How does a small protein hold a surface that is greasy in the middle and charged around the edge? That is the problem posed by this target, an MPN domain-containing protein from Chloroflexota. The binder is a 68-residue minibinder that meets it with two helices.

Target sequence: MRISGSCLHQIFSHAIEAYPYECFGFLVGMEHQGGVVHRVERGNNVLHGQPARFEMDAVDFVRTVEAAEHTGMAVIGFYHSHPDWPAIPSREDLKRAWSGHYYLIVSVIERHPATVTVWRLADDAPHRFLEVPLEVTETA

Starting binder sequence: MSAADARAIRARLRPLMRIVVRLYRRVRRRARRNDDDDDDDDDDEEIRKILLEIFMFLYQMYRKVASQ

A model of the two together, with the target as the first chain:
Amino acid sequence: MRISGSCLHQIFSHAIEAYPYECFGFLVGMEHQGGVVHRVERGNNVLHGQPARFEMDAVDFVRTVEAAEHTGMAVIGFYHSHPDWPAIPSREDLKRAWSGHYYLIVSVIERHPATVTVWRLADDAPHRFLEVPLEVTETA
Amino acid sequence: MSAADARAIRARLRPLMRIVVRLYRRVRRRARRNDDDDDDDDDDEEIRKILLEIFMFLYQMYRKVASQ
Repeated sequence: MRISGSCLHQIFSHAIEAYPYECFGFLVGMEHQGGVVHRVERGNNVLHGQPARFEMDAVDFVRTVEAAEHTGMAVIGFYHSHPDWPAIPSREDLKRAWSGHYYLIVSVIERHPATVTVWRLADDAPHRFLEVPLEVTETA
Repeated sequence: MSAADARAIRARLRPLMRIVVRLYRRVRRRARRNDDDDDDDDDDEEIRKILLEIFMFLYQMYRKVASQ
């Protein structure tokens, strides 16, 4: 998966602002040639800022899908942060995962972004994540 | 699948996705207006999760057809 430095910076800013809580958002771009992220959108709180209830609001998702289509793009994946935890999918991440999407995880250690990884569900083992190479580009 | 078939399928999927979102909004609004007990919130939460799963399925199909 390819992502612009600008998009990655926006994800880092969101993760730092949310620390020590998890942040969530959307990866918007093109699926061609292993996926290209051109834009990121922050996910809103799923009500009242409860840290243990990080769920996607379907209204936010639909708005993001519609906005992406207006510009010839799609929601191709999601991002979230792991405060003080490795950038490795949890069991909860696996339970909530959808095939055909990229999952970007940013580890934030003591308010500092440390690692970034990208994952997809395996086609032959749908309950297992496979790490996908991440390339940071100069342009969107 | 033909390009004409792909366009027809997308035209069917988009209204279904919008119907699912409309139902999701209705359930969320109902949960906030209900002054019964808190047990109704658990049922509405389950319904919202099911509706999101249906939406994700429809969107996955929509993307696969659009990539043809």

The target's site centers on a helix showing A58, V59, F61, V62 and V65, which want nonpolar company. Around them lie the acids E31, E55, D57, E66 and E69, the base R63, and a loop, W98 to H101, with a broad indole and exposed backbone. A binder has to bury the first group without leaving the others poorly matched. The structures and the outcomes below are all computed, not measured, so real binding may behave differently.

## Mutant 1: R25E

Problem: On the binder's helix 1, R25 sits close to the target's R63, and like charges repel. What happens when R25E reverses the binder's charge?

Solution: The mutant is predicted to leave the stability of the complex about the same, so the starting design remains the best design so far. E25 now rests against V59. Elsewhere, Y24 gains a hydrogen bond to the backbone of A58, and R48 a salt bridge with E55. These contacts look favorable, and they don't explain why there is no net gain.

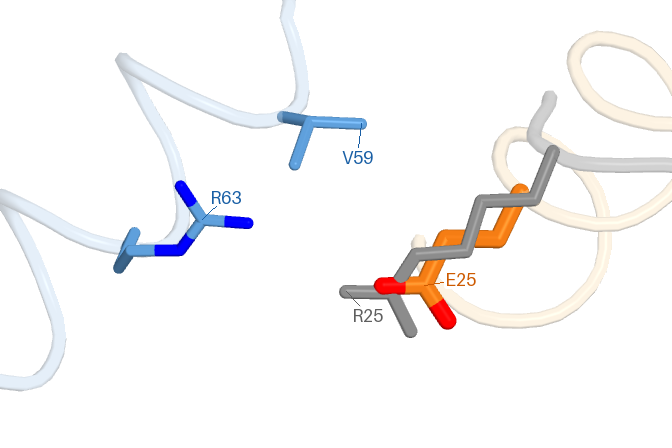
Close-up of the binder mutation R25E beside target residues V59 and R63, with the old side chain gray, the new one orange and the target blue. Throughout, dashed lines are the polar contacts of just the one model drawn; the text goes by what most predictions agree on, which may be fewer bonds.

## Mutant 2: Y62N

Problem: Y62, on helix 2, lies against the target's E69 and hydrogen-bonds to it. Y62N puts a small polar amide in place of the phenol ring. Can it do the same job?

Solution: This mutant is predicted to destabilize the complex, and the mutation is not kept. The model gives no reliable placement for N62, so its contacts can't be read. A likely reason is that asparagine is too small and too polar to replace the packing surface of the ring.

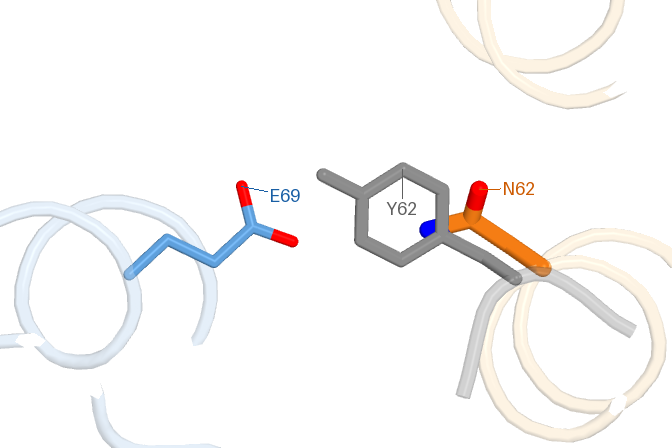
Close-up of the binder mutation Y62N near target residue E69.

## Mutant 3: E53D + Y62L

Problem: Consider position 62 again, now with a nonpolar replacement. Y62L removes the hydroxyl that bonds to E69, while E53D shortens an acid that lies against W98. Does leucine fare differently from asparagine?

Solution: The double mutant is predicted to be about as stable as the best design so far, which stays in place. D53 still touches W98, and L62 makes only slight contact with E69. Y24 bonds to the backbone of A58, R48 pairs with E55, and Q60 comes to rest on H101. Perhaps a greasy side chain is tolerated at 62 even without the hydrogen bond, though the two mutations are not separated here.

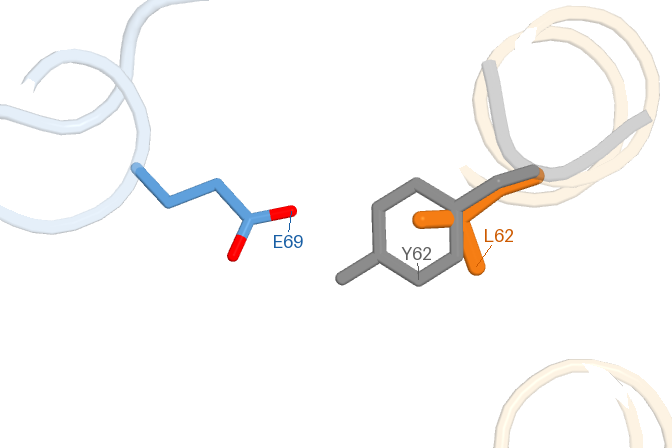
Close-up of the binder mutation Y62L near target residue E69.

## Mutant 4: R14A + E53R

Problem: R14 forms a salt bridge with E69, and E53 lies against W98. R14A deletes the first charge; E53R reverses the second. How much does the complex depend on either?

Solution: Very little, it seems: the mutant is predicted to leave stability roughly unchanged, and the best design so far stands. A14 has no lasting contact with the target, while R53 still covers W98, and Y24 gains its bond to the backbone of A58. One inference is that the flexible chain at 53 can lie on the indole whatever its charge.

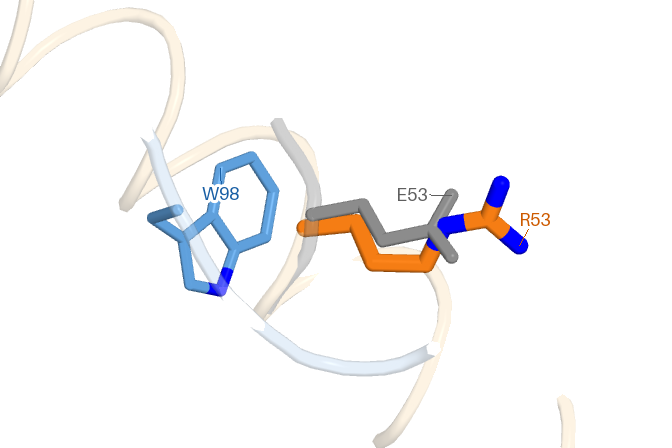
Close-up of the binder mutation E53R near target residue W98.

## Mutant 5: R32Y + E53Y + F55Y + Q60F

Problem: Aromatic rings often serve interfaces well. Here R32, which has no steady contact, E53 on W98, F55 on F61 and V62, and Q60, which hydrogen-bonds to both the backbone and side chain of S99, all become aromatic, or in F55's case a more polar aromatic. Do more rings mean a better grip?

Solution: The mutant is predicted to destabilize the complex, so none of the four mutations is carried forward. Its pose is too uncertain to assign new contacts. Q60F must give up the side-chain hydrogen bonds to S99, and F55Y brings a hydroxyl toward a nonpolar patch; either could contribute, but the set can't be divided.

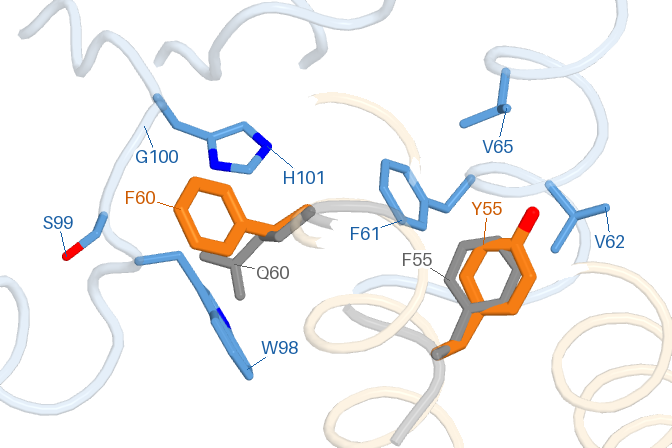
Close-up of the binder mutations Q60F and F55Y among target residues F61, V62, V65, W98, S99, G100 and H101.

## Mutant 6: Y24I

Problem: Y24 packs against A58 and V59, two small nonpolar residues of the target. Y24I exchanges the ring for a compact, branched aliphatic chain. Which shape suits this spot?

Solution: Isoleucine does: this single mutation is predicted to stabilize the complex, and Y24I becomes the best design so far. I24 touches the same two residues as before. The probable reason is that a purely nonpolar side chain matches A58 and V59 better than one carrying a hydroxyl.

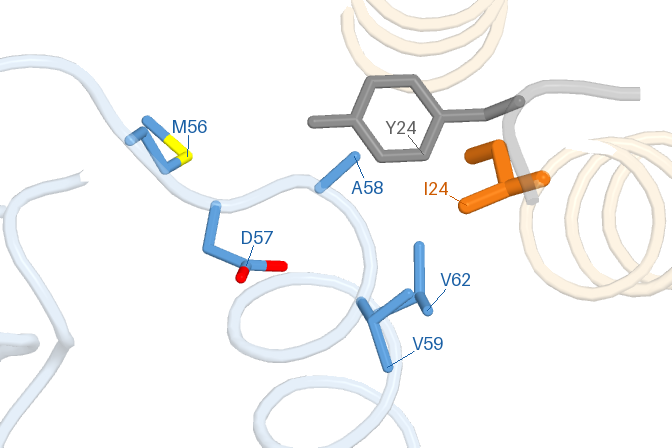
Close-up of the binder mutation Y24I among target residues M56, D57, A58, V59 and V62.

## Mutant 7: I24A + A31M

Problem: If a compact side chain works at 24, would a smaller one work too? I24A trims the residue lying on A58 and V59, and A31M enlarges a residue with no steady contact.

Solution: The mutant is predicted to destabilize the complex, and I24 stays. A24 only grazes A58, and M31 finds no steady partner. The salt bridge from R25 to E66 disappears, as do the contacts of L52 with F61 and F55 with V65. Alanine probably leaves too little nonpolar surface at 24, since M31 gains and loses nothing at the target.

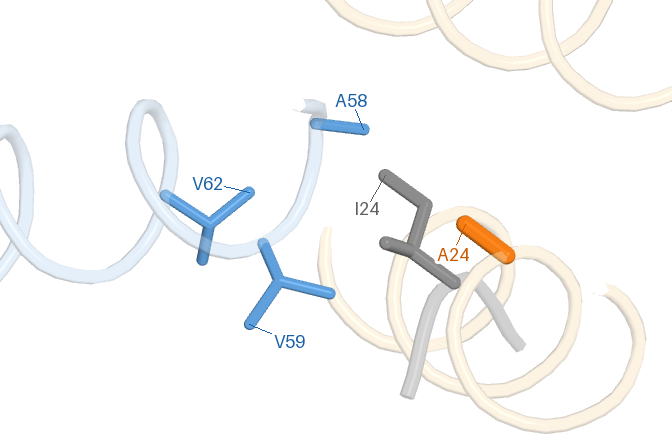
Close-up of the binder mutation I24A near target residues A58, V59 and V62.

## Mutant 8: I24Q + L52A

Problem: Now both helices change at the greasy center. I24Q places an amide against A58 and V59, and L52A shortens a side chain that packs on M56, A58 and F61. Can the center bear it?

Solution: No; the mutant is predicted to destabilize the complex strongly, and the best design so far is unchanged. No dependable pose emerges for either new residue. Swapping nonpolar surface for polarity at 24 and for empty space at 52 plausibly weakens the core, but the shares are unknown.

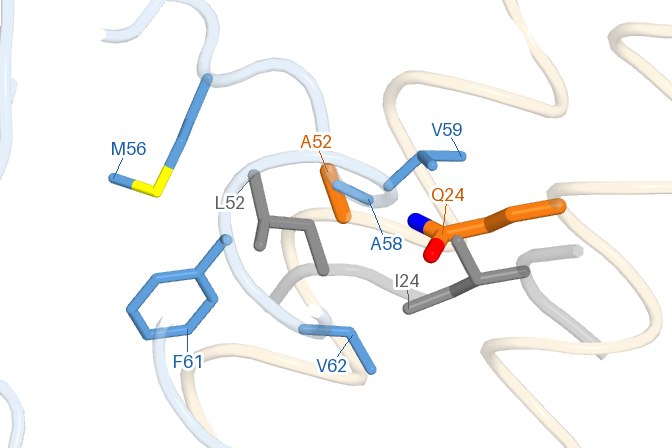
Close-up of the binder mutations L52A and I24Q among target residues M56, A58, V59, F61 and V62.

## Mutant 9: I24F + L52R + F55Y + M56F

Problem: What if the center is rebuilt with larger groups? I24 lies on A58 and V59; L52 on M56, A58 and F61; F55 on F61, V62 and V65; M56 on F61, F78 and W98. The mutations bring in two phenylalanines, a tyrosine and an arginine.

Solution: The complex is predicted to be strongly destabilized, and all four mutations are dropped. The new contacts can't be trusted enough to describe. L52R is a reasonable suspect, because it sets a charge among nonpolar neighbors, yet nothing here isolates it.

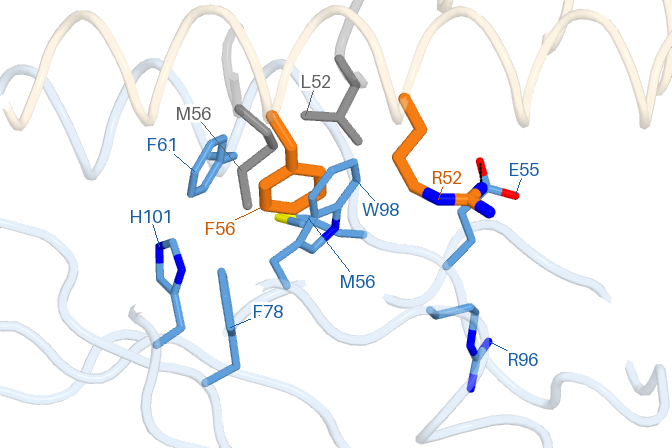
Close-up of the binder mutations M56F and L52R among target residues E55, M56, F61, F78, R96, W98 and H101.

## Mutant 10: M56I + Y59L

Problem: M56 reaches F61, F78 and W98. Y59 packs on F61 and V65 and hydrogen-bonds to the backbone of V75. M56I and Y59L keep both positions nonpolar. Is that enough?

Solution: It is not: the mutant is predicted to destabilize the complex strongly, leaving the best design so far as it was. The placement of I56 and L59 is unclear. Leucine can't make the tyrosine's side-chain hydrogen bond, which may explain part of the loss; the part due to M56I remains open.

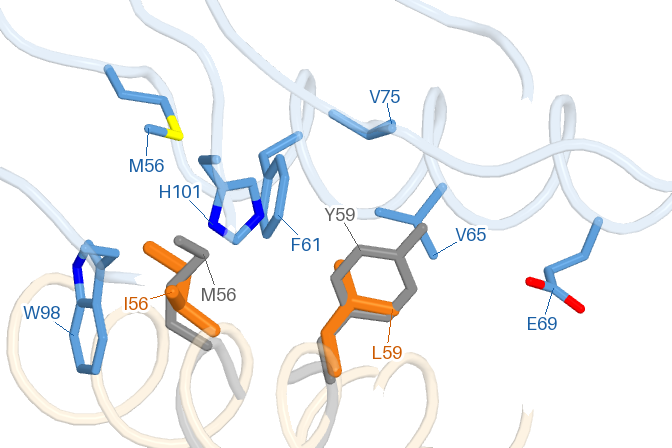
Close-up of the binder mutations Y59L and M56I, laid onto the earlier design's pose, with target residues M56, F61, V65, E69, V75, W98 and H101.

## Mutant 11: M56L + R63E

Problem: R63 of the binder is busy: it forms a salt bridge with E31, packs on E31 and H101, and hydrogen-bonds to H101 and to the backbone of G100. R63E reverses its charge, while M56L reshapes the contact with F61, F78 and W98. What should follow?

Solution: A strong destabilization is predicted, and neither mutation is retained. The model doesn't settle on contacts for the new residues. An acid at 63 would face the acid E31, so repulsion is a likely contributor, alongside an unknown effect of M56L.

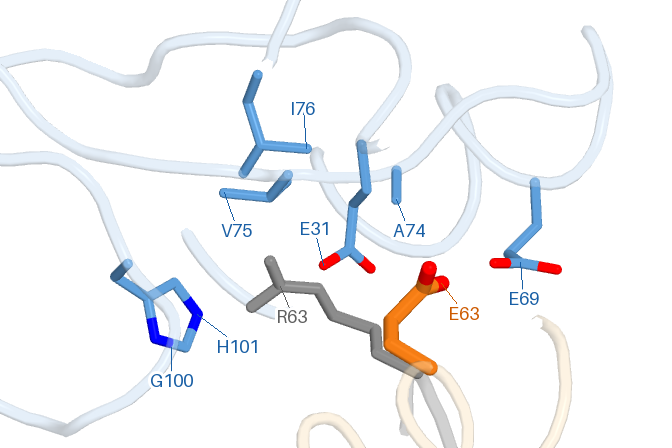
Close-up of the binder mutation R63E, laid onto the earlier design's pose, with target residues E31, E69, A74, V75, I76, G100 and H101.

## Mutant 12: Y59I + R63Y

Problem: Suppose position 63 becomes neutral and aromatic instead. R63Y removes the partner of E31, H101 and G100, and Y59I removes the ring on F61 and V65 along with its bond to the backbone of V75. Can bulk make up for lost polar contacts?

Solution: Apparently not, since the mutant is predicted to be strongly destabilizing, and Y59 and R63 both stay. Again the new side chains have no trustworthy position. Both mutations remove specific polar partners, which fits the loss without showing which matters more.

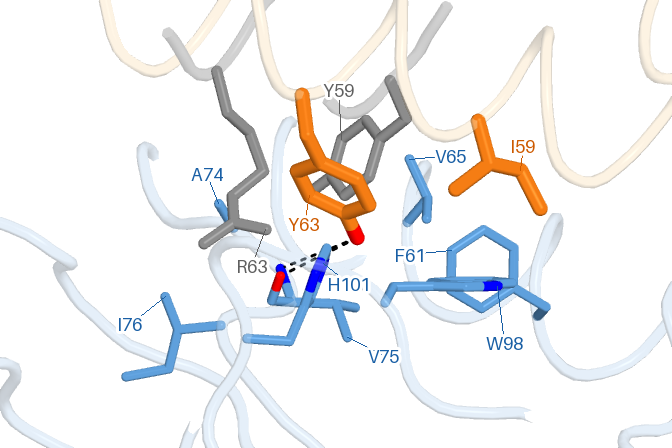
Close-up of the binder mutations R63Y and Y59I among target residues F61, V65, A74, V75, I76, W98 and H101.

## Mutant 13: L52W + F55L

Problem: L52 packs on M56, A58 and F61, and F55 on F61, V62 and V65. L52W and F55L move the large aromatic group from one position to the other. Does it matter where the bulk sits?

Solution: The mutant is predicted to stabilize the complex, and it becomes the best design so far. W52 now spans M56, D57, A58 and W98, while L55 keeps F61. The whole pose shifts: R10 and R14 pair with E69 and R18 with E66, while R25 loses E66, R28 leaves V59, and E45 moves away from E55. The broad indole probably covers more nonpolar surface, but the shift and the paired mutations prevent a clean assignment.

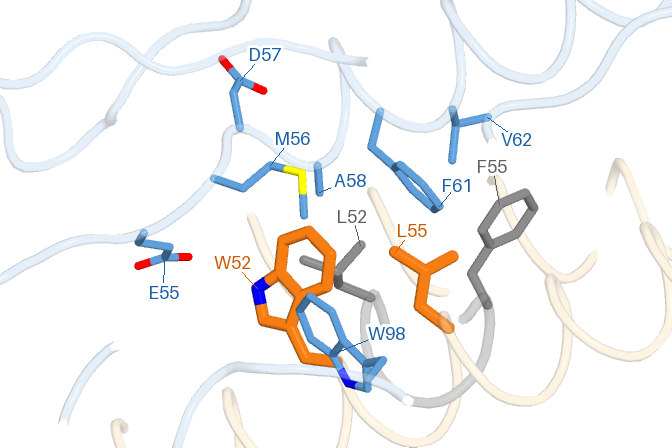
Close-up of the binder mutations L52W and F55L among target residues E55, M56, D57, A58, F61, V62 and W98.

## Mutant 14: V21A + Y62F

Problem: V21 packs on A58, V59 and V62. Y62 lies on V65 and E69 and hydrogen-bonds to E69. V21A removes bulk, and Y62F removes only a hydroxyl. Is either group needed?

Solution: The pair is predicted to stabilize the complex and becomes the best design so far. A21 still touches all three residues, and F62 still packs on V65 and E69 without the hydrogen bond. M17 reaches V62, R25 pairs with D57, and E53 meets W98, while R48 no longer packs on E55. The smaller A21 may permit a closer fit, though Y62F could share the credit.

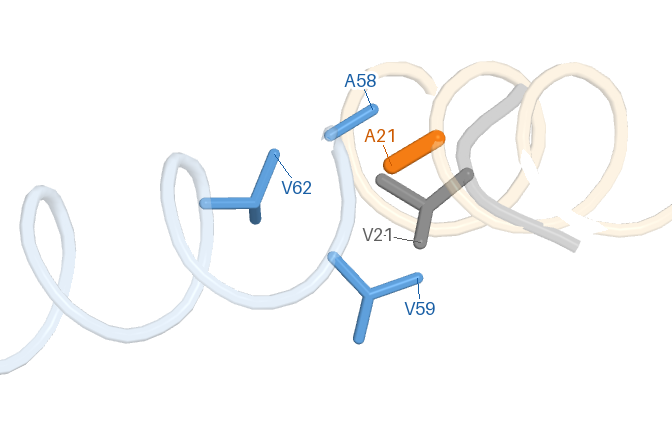
Close-up of the binder mutation V21A among target residues A58, V59 and V62.

## Mutant 15: P15R + R28A + R48K + F62L

Problem: P15 has no steady contact. R28 packs on V46 and pairs with D57, R48 pairs with E55, and F62 lies on V65 and E69. What follows from P15R, R28A, R48K and F62L together?

Solution: The complex is predicted to be stabilized, so all four mutations join the best design so far. R15 remains without a steady partner, and A28 is merely near E55. K48 keeps the salt bridge with E55 and also packs on it; L62 touches V65 and E69 lightly. W52 gains F61, while R10 loses E69. The contacts don't single out a cause, since several of them actually weaken.

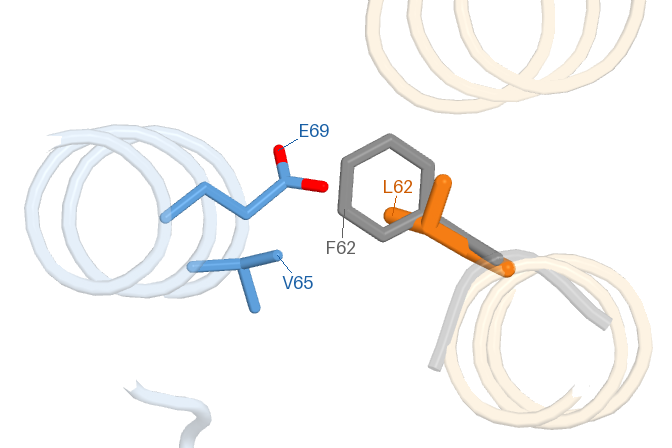
Close-up of the binder mutation F62L near target residues V65 and E69.

## Mutant 16: K49Q + K64A

Problem: K49 and K64 make no steady contact with the target. Does removing their charges with K49Q and K64A change anything?

Solution: Stability is predicted to stay about level, and the best design so far is kept. Q49 comes lightly against W98, A64 touches nothing steadily, and K48 stops packing on E55. Residues with so little contact probably have little to contribute directly.

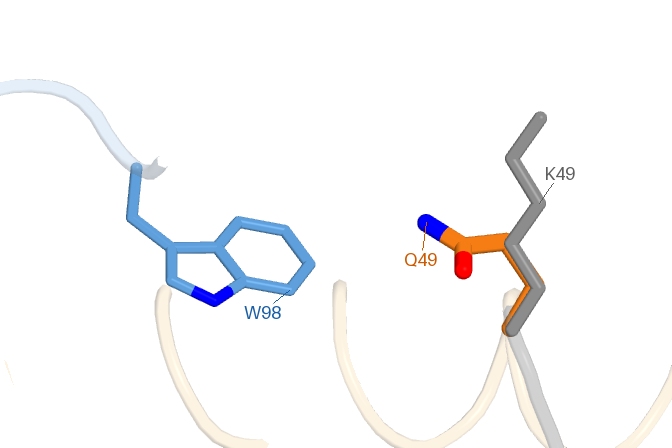
Close-up of the binder mutation K49Q near target residue W98.

## Mutant 17: R12E + E53N

Problem: R12 has no steady contact, while E53 lies on W98. R12E reverses a charge, and E53N turns an acid into a neutral amide. Will W98 notice?

Solution: Hardly: the mutant is predicted to be about as stable, and it doesn't replace the best design so far. N53 hydrogen-bonds to W98 in place of packing, E12 stays free of the target, and K48 again loses its packing on E55. One polar contact perhaps stands in for the other at 53.

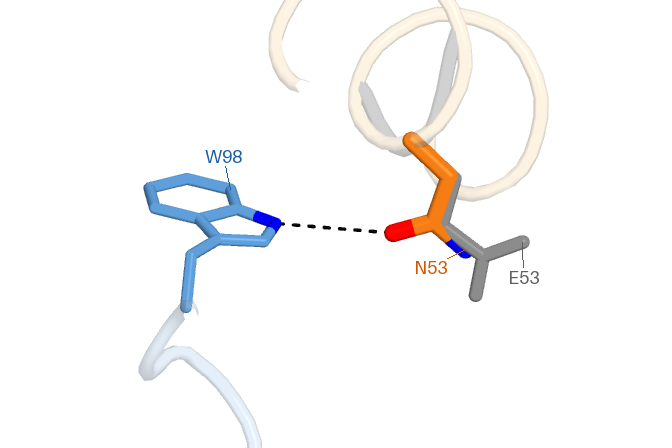
Close-up of the binder mutation E53N near target residue W98.

## Mutant 18: Q60M

Problem: Q60's side chain hydrogen-bonds to the backbone of S99. Q60M offers a flexible nonpolar chain instead. Is that bond essential?

Solution: By itself the mutation is predicted to make no clear difference, and Q60 is retained. M60 lightly touches S99, G100 and H101, while K48 and R63 lose packing on E55 and E31. These light contacts may offset the lost hydrogen bond.

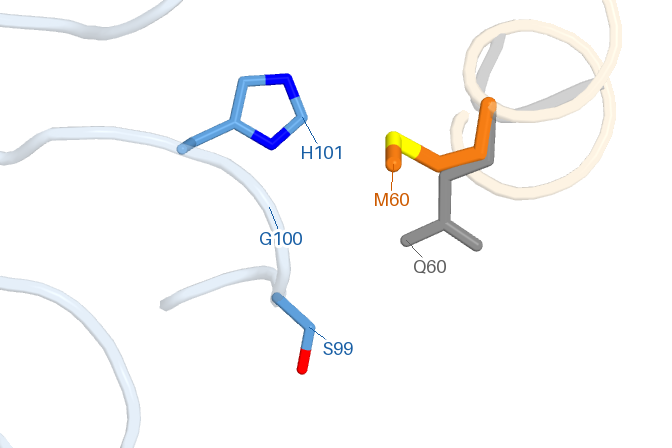
Close-up of the binder mutation Q60M near target residues S99, G100 and H101.

## The best design overall

The best design overall is the P15R + R28A + R48K + F62L mutant, which also carries Y24I, L52W, F55L and V21A from earlier rounds. It is predicted to be far more stable in complex than the starting design.

Final binder sequence: MSAADARAIRARLRRLMRIVARLIRRVARRARRNDDDDDDDDDDEEIKKILWEILMFLYQMLRKVASQ

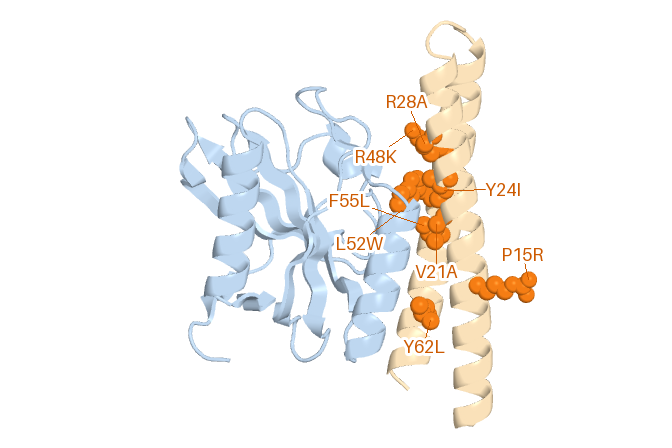
The whole final complex, with the target pale blue, the binder pale orange, and the side chains that differ from the start shown as orange spheres.

## What this target wants from a binder

The predictions favor a nonpolar center fitted by size. At 24, isoleucine does better than tyrosine, and the mutants with alanine, glutamine or phenylalanine there all lose ground, the last two alongside other changes. Tryptophan at 52 with leucine at 55 suits M56, A58, F61 and W98, whereas alanine or arginine at 52 appears only in losing combinations. Alanine at 21 is compatible with a good fit against A58, V59 and V62.

Around that center, keep Y59, which combines packing with a hydrogen bond to the backbone of V75, and R63, which answers E31, G100 and H101. Every mutant that changes them is predicted to do much worse, though always with a second mutation present. M56 deserves the same caution, for the same reason.

The rim is more forgiving. Basic residues facing E55, D57, E66 and E69 suit the charge there, yet the R14 mutant shows that a single salt bridge may be expendable. Position 62 accepts leucine or phenylalanine, but asparagine is predicted to hurt. Position 53 tolerates aspartate, arginine or asparagine beside W98, and 60 accepts methionine. What to avoid, then, is polarity or missing bulk at the center, and an acid facing E31.